The target is aspartate 1-decarboxylase, the enzyme that converts aspartate to β-alanine. The binding site combines a helical stretch, neighboring loops and strands near the C-terminus, mixing charged and hydrophobic side chains.

Target sequence: MLMNMLRSLLKSKIHRATVTGGDVNYIGSITIDKKLMDLVDLWSGEEVLVVDNTNGERLVTYAIEGEENSGVIFMNGAAAHKIKKGDSITIIAFAQSETRIKSKVILVGKDNKFVNFLGE

The binder is a 112-residue nanobody, numbered sequentially rather than by an antibody scheme.

Starting sequence: EVQLVESGGGLVQAGGSLRLSCVASGITIENNLLAWYRQPPGNERDWVATITNKVTLEADSVKGRFTVSRDNAKNTLYLQMNSLEPEDTATYYCWDHEYDIWGQGTLVTVSS

The predicted pose of the binder on its target:
């Protein structure tokens, strides 16, 4: 197969979201406002890399849907030990593909409201 | 070969309405993430509204006054602009995310 290398490519990114809360006692995941997930084509259950811009921590978890238009970004489970309310984070998902894909990348602002699309 | 063409701009008095159209050729816009942007005179291009299969979203400054929609059969994106204000004066552009292409813009001037 010509060009048979499967690459892990950027698919979805939510830039510089603010963590709205966390609870170490919940099942591990990250709860994300459904509107933001839909804007970047991120599904419930999809694996995400979370990078904490405030403290430099990074971890892998999966996304679950939060209330639409709420601005929620909530750390569930053990991730709440490392990523705290008020931290600035970037949420990243990859897709496996043999061909280039067009990633969906957004910047959010105050209250995790959509600001604009970014090129990447 | 691939092209987006905006139309429907013009001069209108404050409080008036306009409908902008963005006709795509060489591509099918169905299922694409589409957006309207505007560039006020002497300023940067600002996001106005987005439509996908699952989402419509408008900037706070136009929410309740502007409505984004699309007609897949006509391969056309629309922006219905109501209750226009002088601050809405700008060149309006449509953008297709999947192909990363822009129209050439249509000028909207709102007189006070």
């Amino acid at each position: 197969m010509l060009m048979n290398m499967l690459r892990s490519l950027l698919k979805s990114k939510i830039h510089r979201a603010t963590v709205t809360g966390g609870d170490v006692n919940y099942i591990g995941s990250i709860t994300i406002d459904k509107k933001l997930m839909d804007l970047v084509d991120l599904w419930s259950g999809e694996e995400v890399l979370v990078v904490d811009n405030t403290n430099g921590e990074r971890l892998v978890t999966y996304a679950i849907e939060g209330e639409e238009n709420s601005g929620v970004i909530f750390m569930n489970g053990a991730a709440a030990h490392k990523i705290k309310k008020g931290d600035s984070i970037t949420i990243i998902a990859f897709a496996q593909s043999e061909t280039r894909i067009k990633s969906k990348v957004i910047l959010v602002g105050k209250d995790n409201k959509f600001v604009n699309f970014l090129g990447e | 070969e691939v092209q987006l063409v905006e139309s429907g701009g013009g001069l209108v008095q404050a409080g008036g309405s306009l409908r902008l159209s963005c006709v795509a050729s060489g591509i099918t816009i169905e299922n694409n993430l589409l957006a309207w942007y505007r560039q006020p005179p002497g300023n940067e291009r600002d996001w106005v509204a987005t439509i996908t299969n699952k989402v419509t979203l408008e900037a706070d400054s136009v929410k309740g006054r502007f409505t984004v929609s699309r007609d897949n059969a006509k391969n056309t994106l629309y922006l219905q602009m109501n209750s226009l204000e002088p601050e809405d004066t700008a060149t309006y552009y449509c953008w297709d995310h999947e192909y990363d292409i822009w129209g050439q813009g249509t000028l909207v001037t709102v007189s006070s």

All structures and binding effects here are model predictions, not laboratory measurements. Each variant is built on and compared with the current lead, the best design so far, beginning with the starting sequence.

## Variant 1: W95F and H97E

These CDR3 edits bring a large predicted loss. In the lead, W95 rests on target F117, while H97 lies against target K102 and K104 and hydrogen-bonds to the S103 backbone. The variant has no reliable pose, and neither edit can be blamed individually.

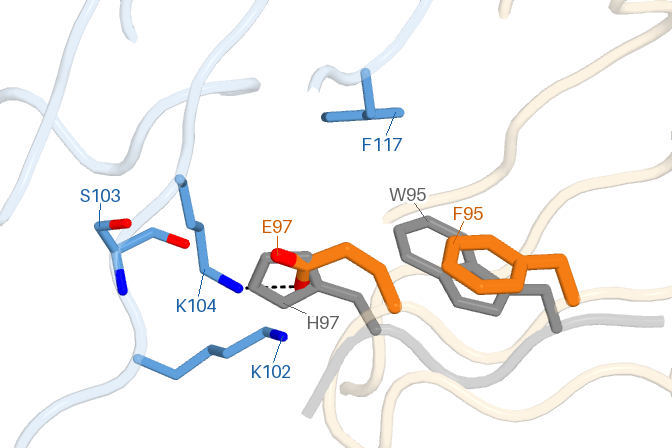
W95F and H97E near K102, S103, K104 and F117, with old side chains gray, new ones orange and target residues blue. The close-ups each come from a single predicted structure, whose polar contacts are dashed; the text goes by what most predictions agree on, which may be fewer bonds.

## Variant 2: L57P

Predicted affinity falls sharply with L57P. This CDR2 leucine sits against target F114, and the model cannot place the proline variant with confidence. Proline shortens the side chain's reach and constrains the backbone, either of which could matter.

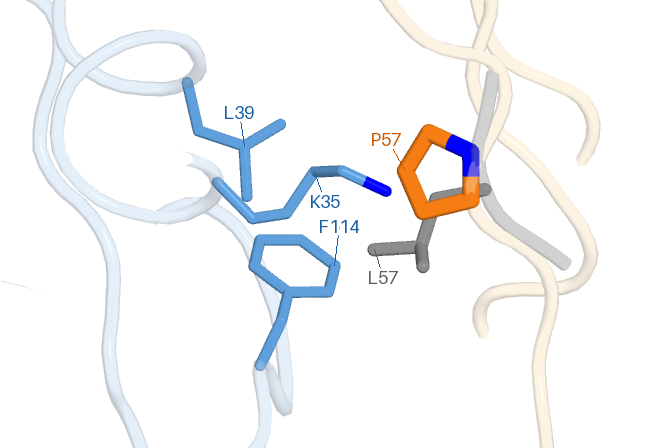
L57P laid onto the lead's pose, near target K35, L39 and F114.

## Variant 3: L57W

L57W is computed to be strongly unfavorable, leaving no dependable pose. Tryptophan is hydrophobic too, so the spot beside target F114 seems to require a particular shape as well.

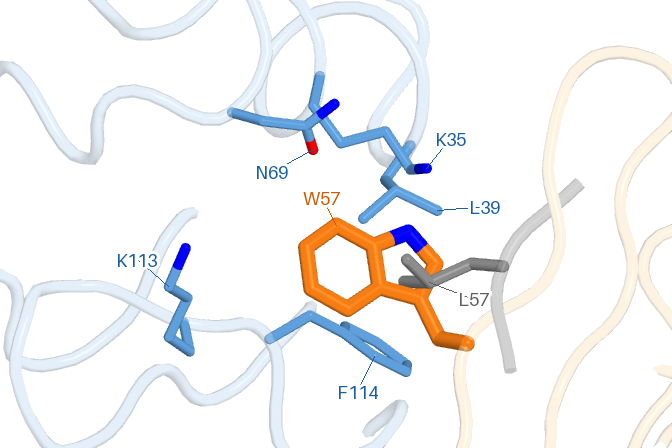
L57W with target K35, L39, K113 and F114.

## Variant 4: L33W

With L33W in CDR1, predicted affinity rises. The leucine touches target K104 and F117. Tryptophan keeps both, reaches D41 and hydrogen-bonds to the L39 backbone. Its broad ring and NH donor plausibly suit this partly polar surface, and the variant becomes the current lead.

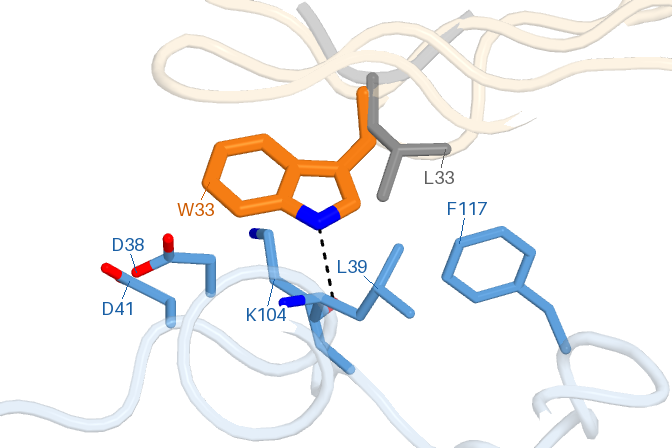
L33W among target L39, D41, K104 and F117.

## Variant 5: W95V

W95V makes the binder far less likely to bind, by the model, and no credible pose emerges. Valine is probably too small to replace tryptophan's aromatic contact with target F117.

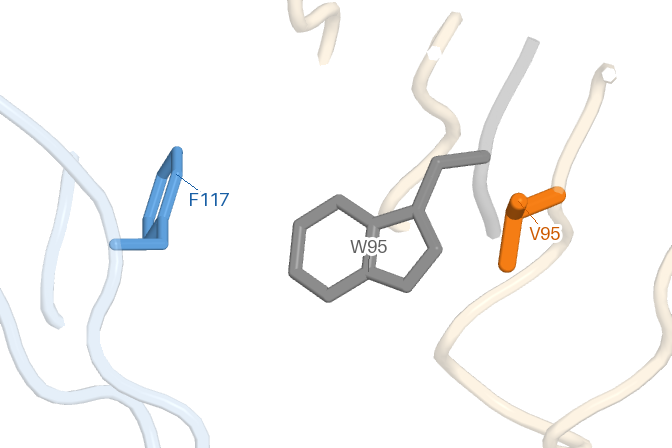
W95V beside target F117.

## Variant 6: L57H

L57H is predicted to be highly deleterious. The complex is too uncertain to read contacts from, but a flat, polar ring may be a poor substitute for leucine against target F114.

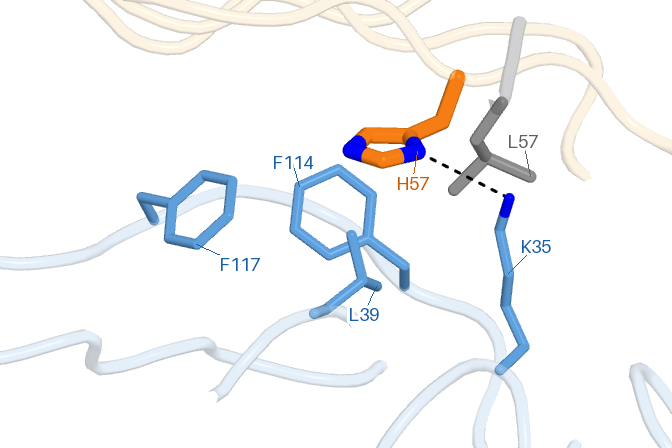
L57H with target K35, L39, F114 and F117.

## Variant 7: T52N and V55Q

This CDR2 pair gives a steep predicted loss, with no trustworthy pose. In the lead, T52 only grazes target D38 and L39, while V55 sits against K35 and D38. Both edits swap a compact, branched side chain for an amide, and their effects cannot be separated.

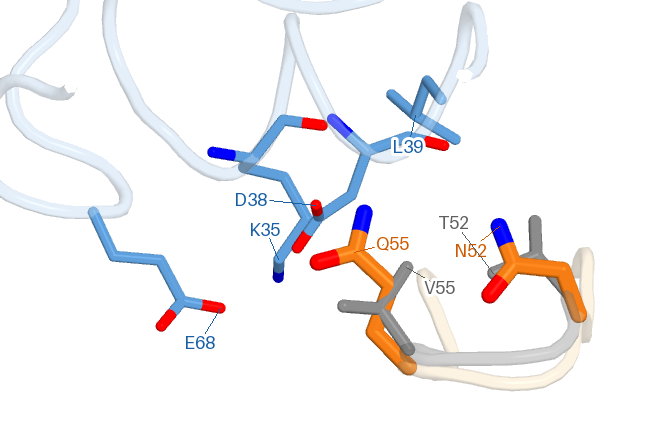
T52N and V55Q laid onto the lead's pose, near target K35, D38 and L39.

## Variant 8: L57I and D100A

Together, L57I and D100A are computed to be very unfavorable, and the pose is unresolved. Isoleucine shifts the branch point of the side chain facing target F114, while alanine removes a CDR3 charge that just brushes target K102. Earlier results make position 57 a suspect without clearing D100A.

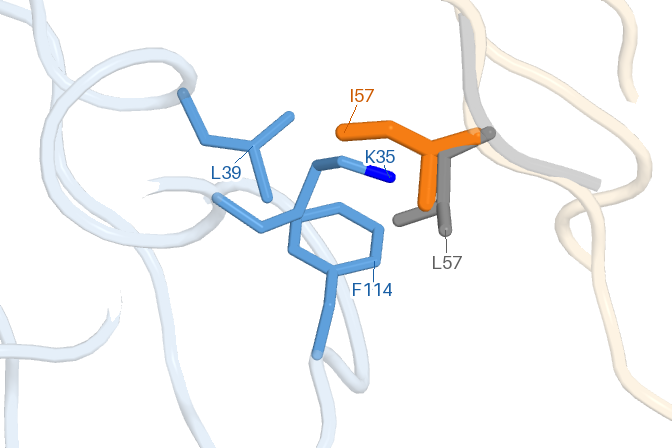
L57I laid onto the lead's pose, near target K35, L39 and F114.

## Variant 9: E98I and D100N

Predicted affinity drops steeply with E98I and D100N, and the model finds no convincing complex. E98 forms a salt bridge with target K104 in the lead, and D100 lies at the edge of K102. Removing two negative charges beside these lysines is a plausible cause, though neither edit is tested alone.

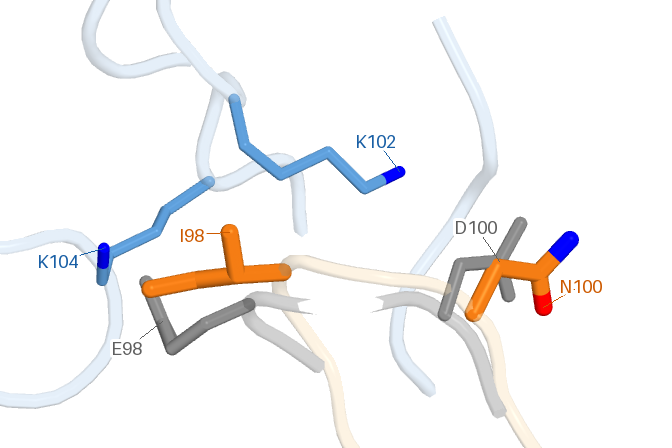
E98I and D100N laid onto the lead's pose, near target K102 and K104.

## Variant 10: T52Y and T56K

With T52Y and T56K, binding is much less likely by the model, which settles on no firm pose. Both threonines make only marginal contact, T52 with target D38 and L39, and T56 with K35. Tyrosine might crowd the interface, or lysine might repel K35.

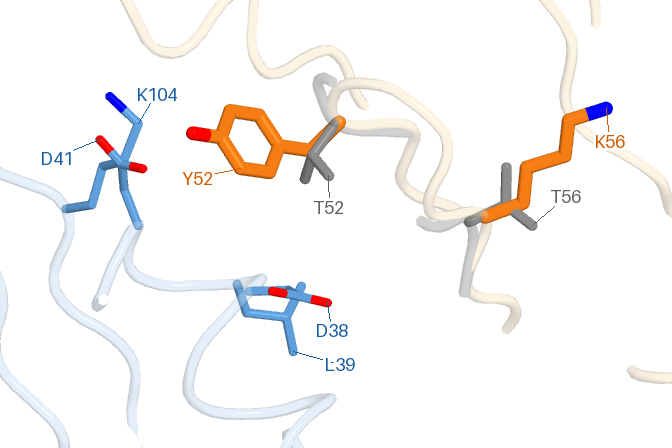
T52Y and T56K laid onto the lead's pose, with target D38, L39, D41 and K104.

## Variant 11: T56Y

T56Y alone produces a large predicted loss and no reliable pose. The threonine scarcely reaches target K35, so its contacts do not explain the result.

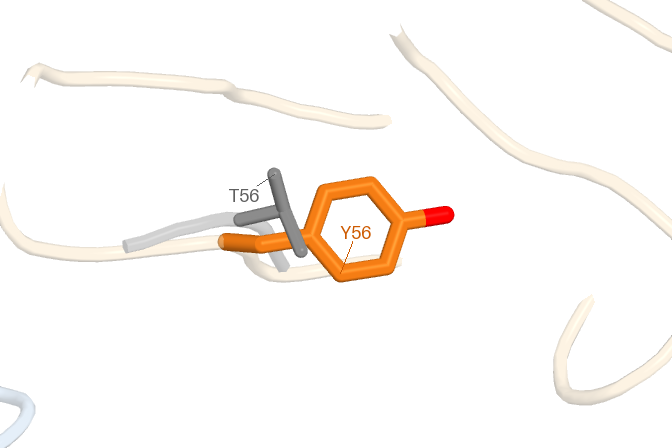
T56Y laid onto the lead's pose, with no target residue close enough to draw.

## Variant 12: K54R and V55S

These CDR2 edits are predicted to be beneficial. K54 simply lies against target D38, whereas arginine adds a salt bridge to it and a hydrogen bond to the L42 backbone. Serine keeps valine's contacts with target K35 and D38 and also hydrogen-bonds to D38.

Nearby, binder T52 settles against target L39, binder L57 reaches K35, and the T56 backbone hydrogen-bonds to K35. Surrounding the acidic D38 with donors probably helps, although the credit belongs to the pair. Both edits enter the current lead.

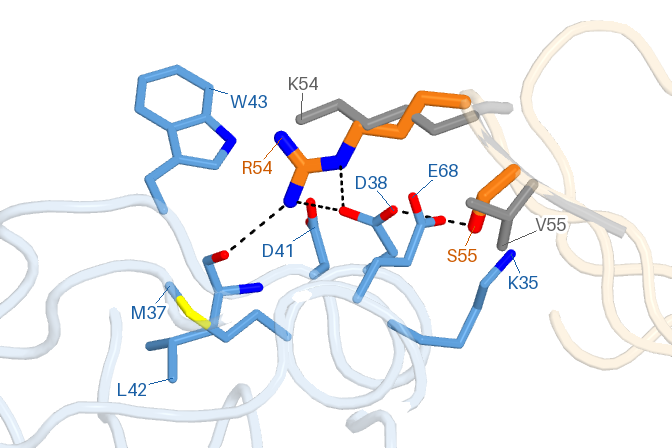
K54R and V55S with target K35, D38, D41 and L42.

## Variant 13: L57Y

Predicted affinity falls with L57Y. Leucine touches target K35 and F114. Tyrosine keeps K35 but leaves F114, lying against L39 and D38 and hydrogen-bonding to the latter.

Binder W33 and T52 also gain hydrogen bonds to D38, but T52 loses L39, R54 loses its bond to the L42 backbone, and S55 loses its bond to D38. The new bonds apparently cannot make up for these and the missing F114 contact.

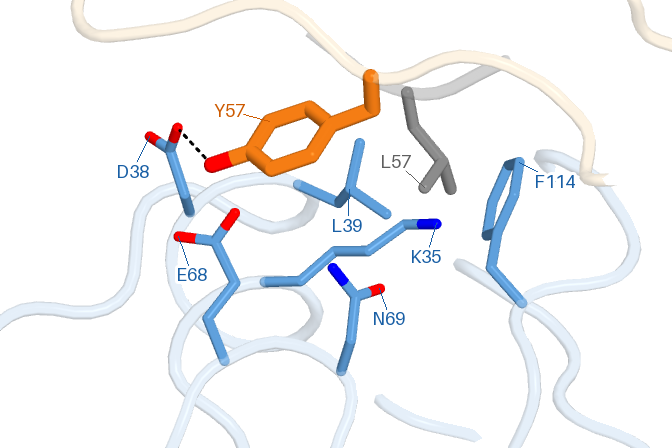
L57Y among target K35, D38, L39 and F114.

## Variant 14: R54I and W95E

This combination is computed to be severely unfavorable, with no dependable pose. Isoleucine cannot make arginine's polar bonds to target D38 and L42, and glutamate puts a charge where tryptophan meets target F117. Either could account for the result.

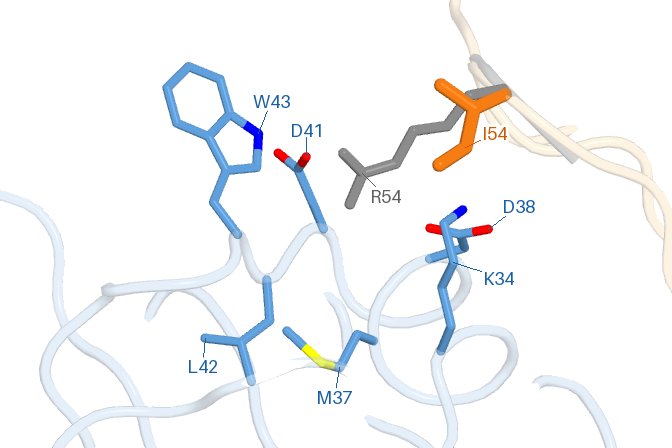
R54I laid onto the lead's pose, near target K34, D38 and L42.

## Variant 15: T52D and N53G

A large predicted loss follows T52D and N53G, and the binder's placement becomes uncertain. In the lead, T52 touches target L39 and N53 skims D41. Aspartate may be repelled by the target's acidic residues, or glycine may loosen CDR2.

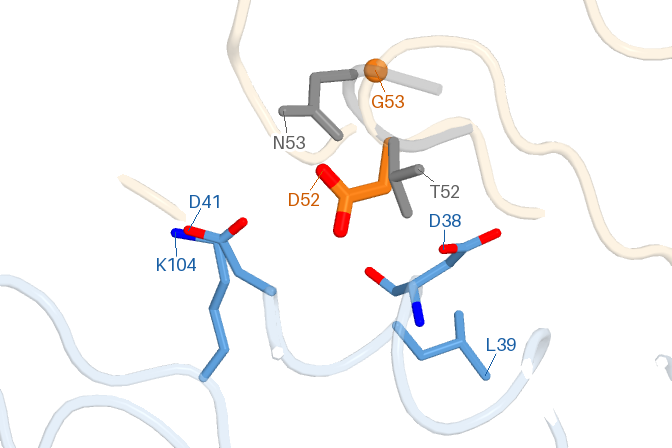
T52D and N53G laid onto the lead's pose, near target D38, L39 and D41.

## Variant 16: W33R

W33R sends predicted affinity sharply down and leaves no credible pose. Tryptophan contacts target D41, K104 and F117 and bonds to the L39 backbone. Arginine can donate hydrogen bonds too, but it is charged beside K104 and lacks the hydrophobic bulk that both leucine and tryptophan offer F117.

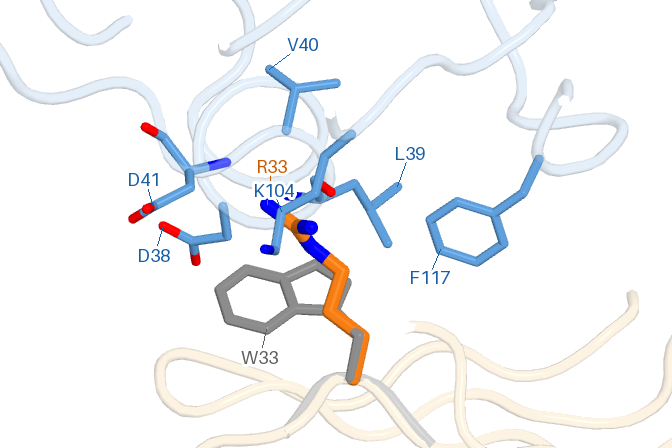
W33R laid onto the lead's pose, near target L39, D41, K104 and F117.

## Variant 17: T50V

T50V in CDR2 yields a predicted gain. Threonine touches only target F117, while valine also reaches L39 and F114. Replacing a hydroxyl with a methyl at nearly constant size likely suits this hydrophobic cluster. Binder W33 now rests on L39 too, and framework W47 gains a hydrogen bond to the target's V115 backbone. The edit is kept.

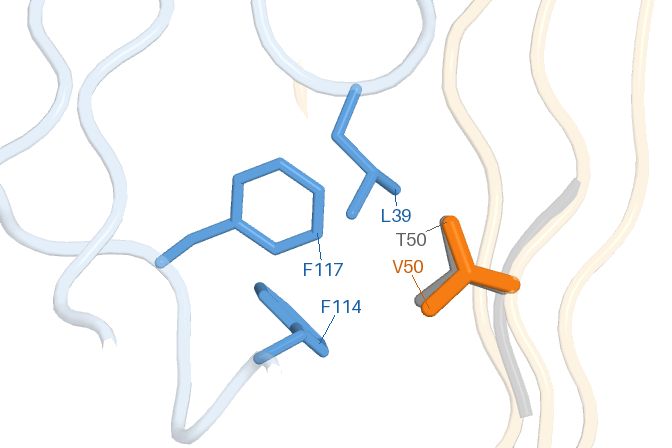
T50V among target L39, F114 and F117.

## What this target wants

The best design carries L33W, T50V, K54R and V55S. It is predicted to bind far better than the starting nanobody, with a confidently modelled interface.

Final sequence: EVQLVESGGGLVQAGGSLRLSCVASGITIENNWLAWYRQPPGNERDWVAVITNRSTLEADSVKGRFTVSRDNAKNTLYLQMNSLEPEDTATYYCWDHEYDIWGQGTLVTVSS

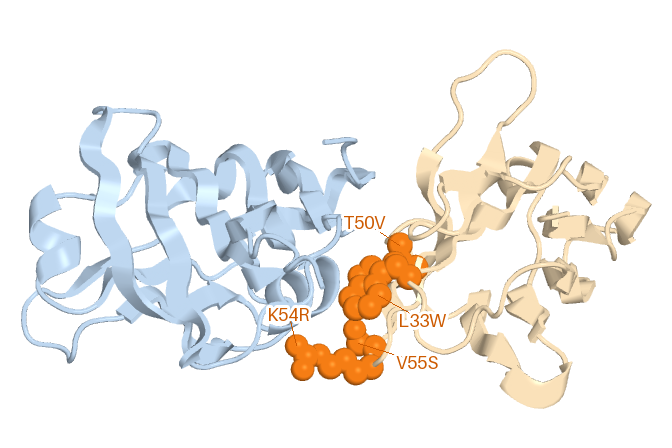
The final complex, with the target pale blue, the binder pale orange and changed side chains as orange spheres.

The predictions favor well-fitted hydrophobic side chains over target L39, F114 and F117: tryptophan at binder positions 33 and 95, valine at 50 and leucine at 57. Framework Y37, W47 and D60, never varied, add contacts with target N116, F114 and K113, respectively.

Around that core, the model prefers polar partners. Binder R54 and S55 together engage target D38, although R54 also sits near the like-charged K34. Binder H97 bonds to the target backbone at K102 and S103, and E98 pairs with K104. Support for these two CDR3 residues comes only from their contacts and from paired edits.

The predictions argue against replacing L57, shrinking W95, putting arginine at 33 or removing both acidic charges at 98 and 100. Light contact is no guarantee of tolerance either, since every variant altering T52 or T56 is computed to be much worse.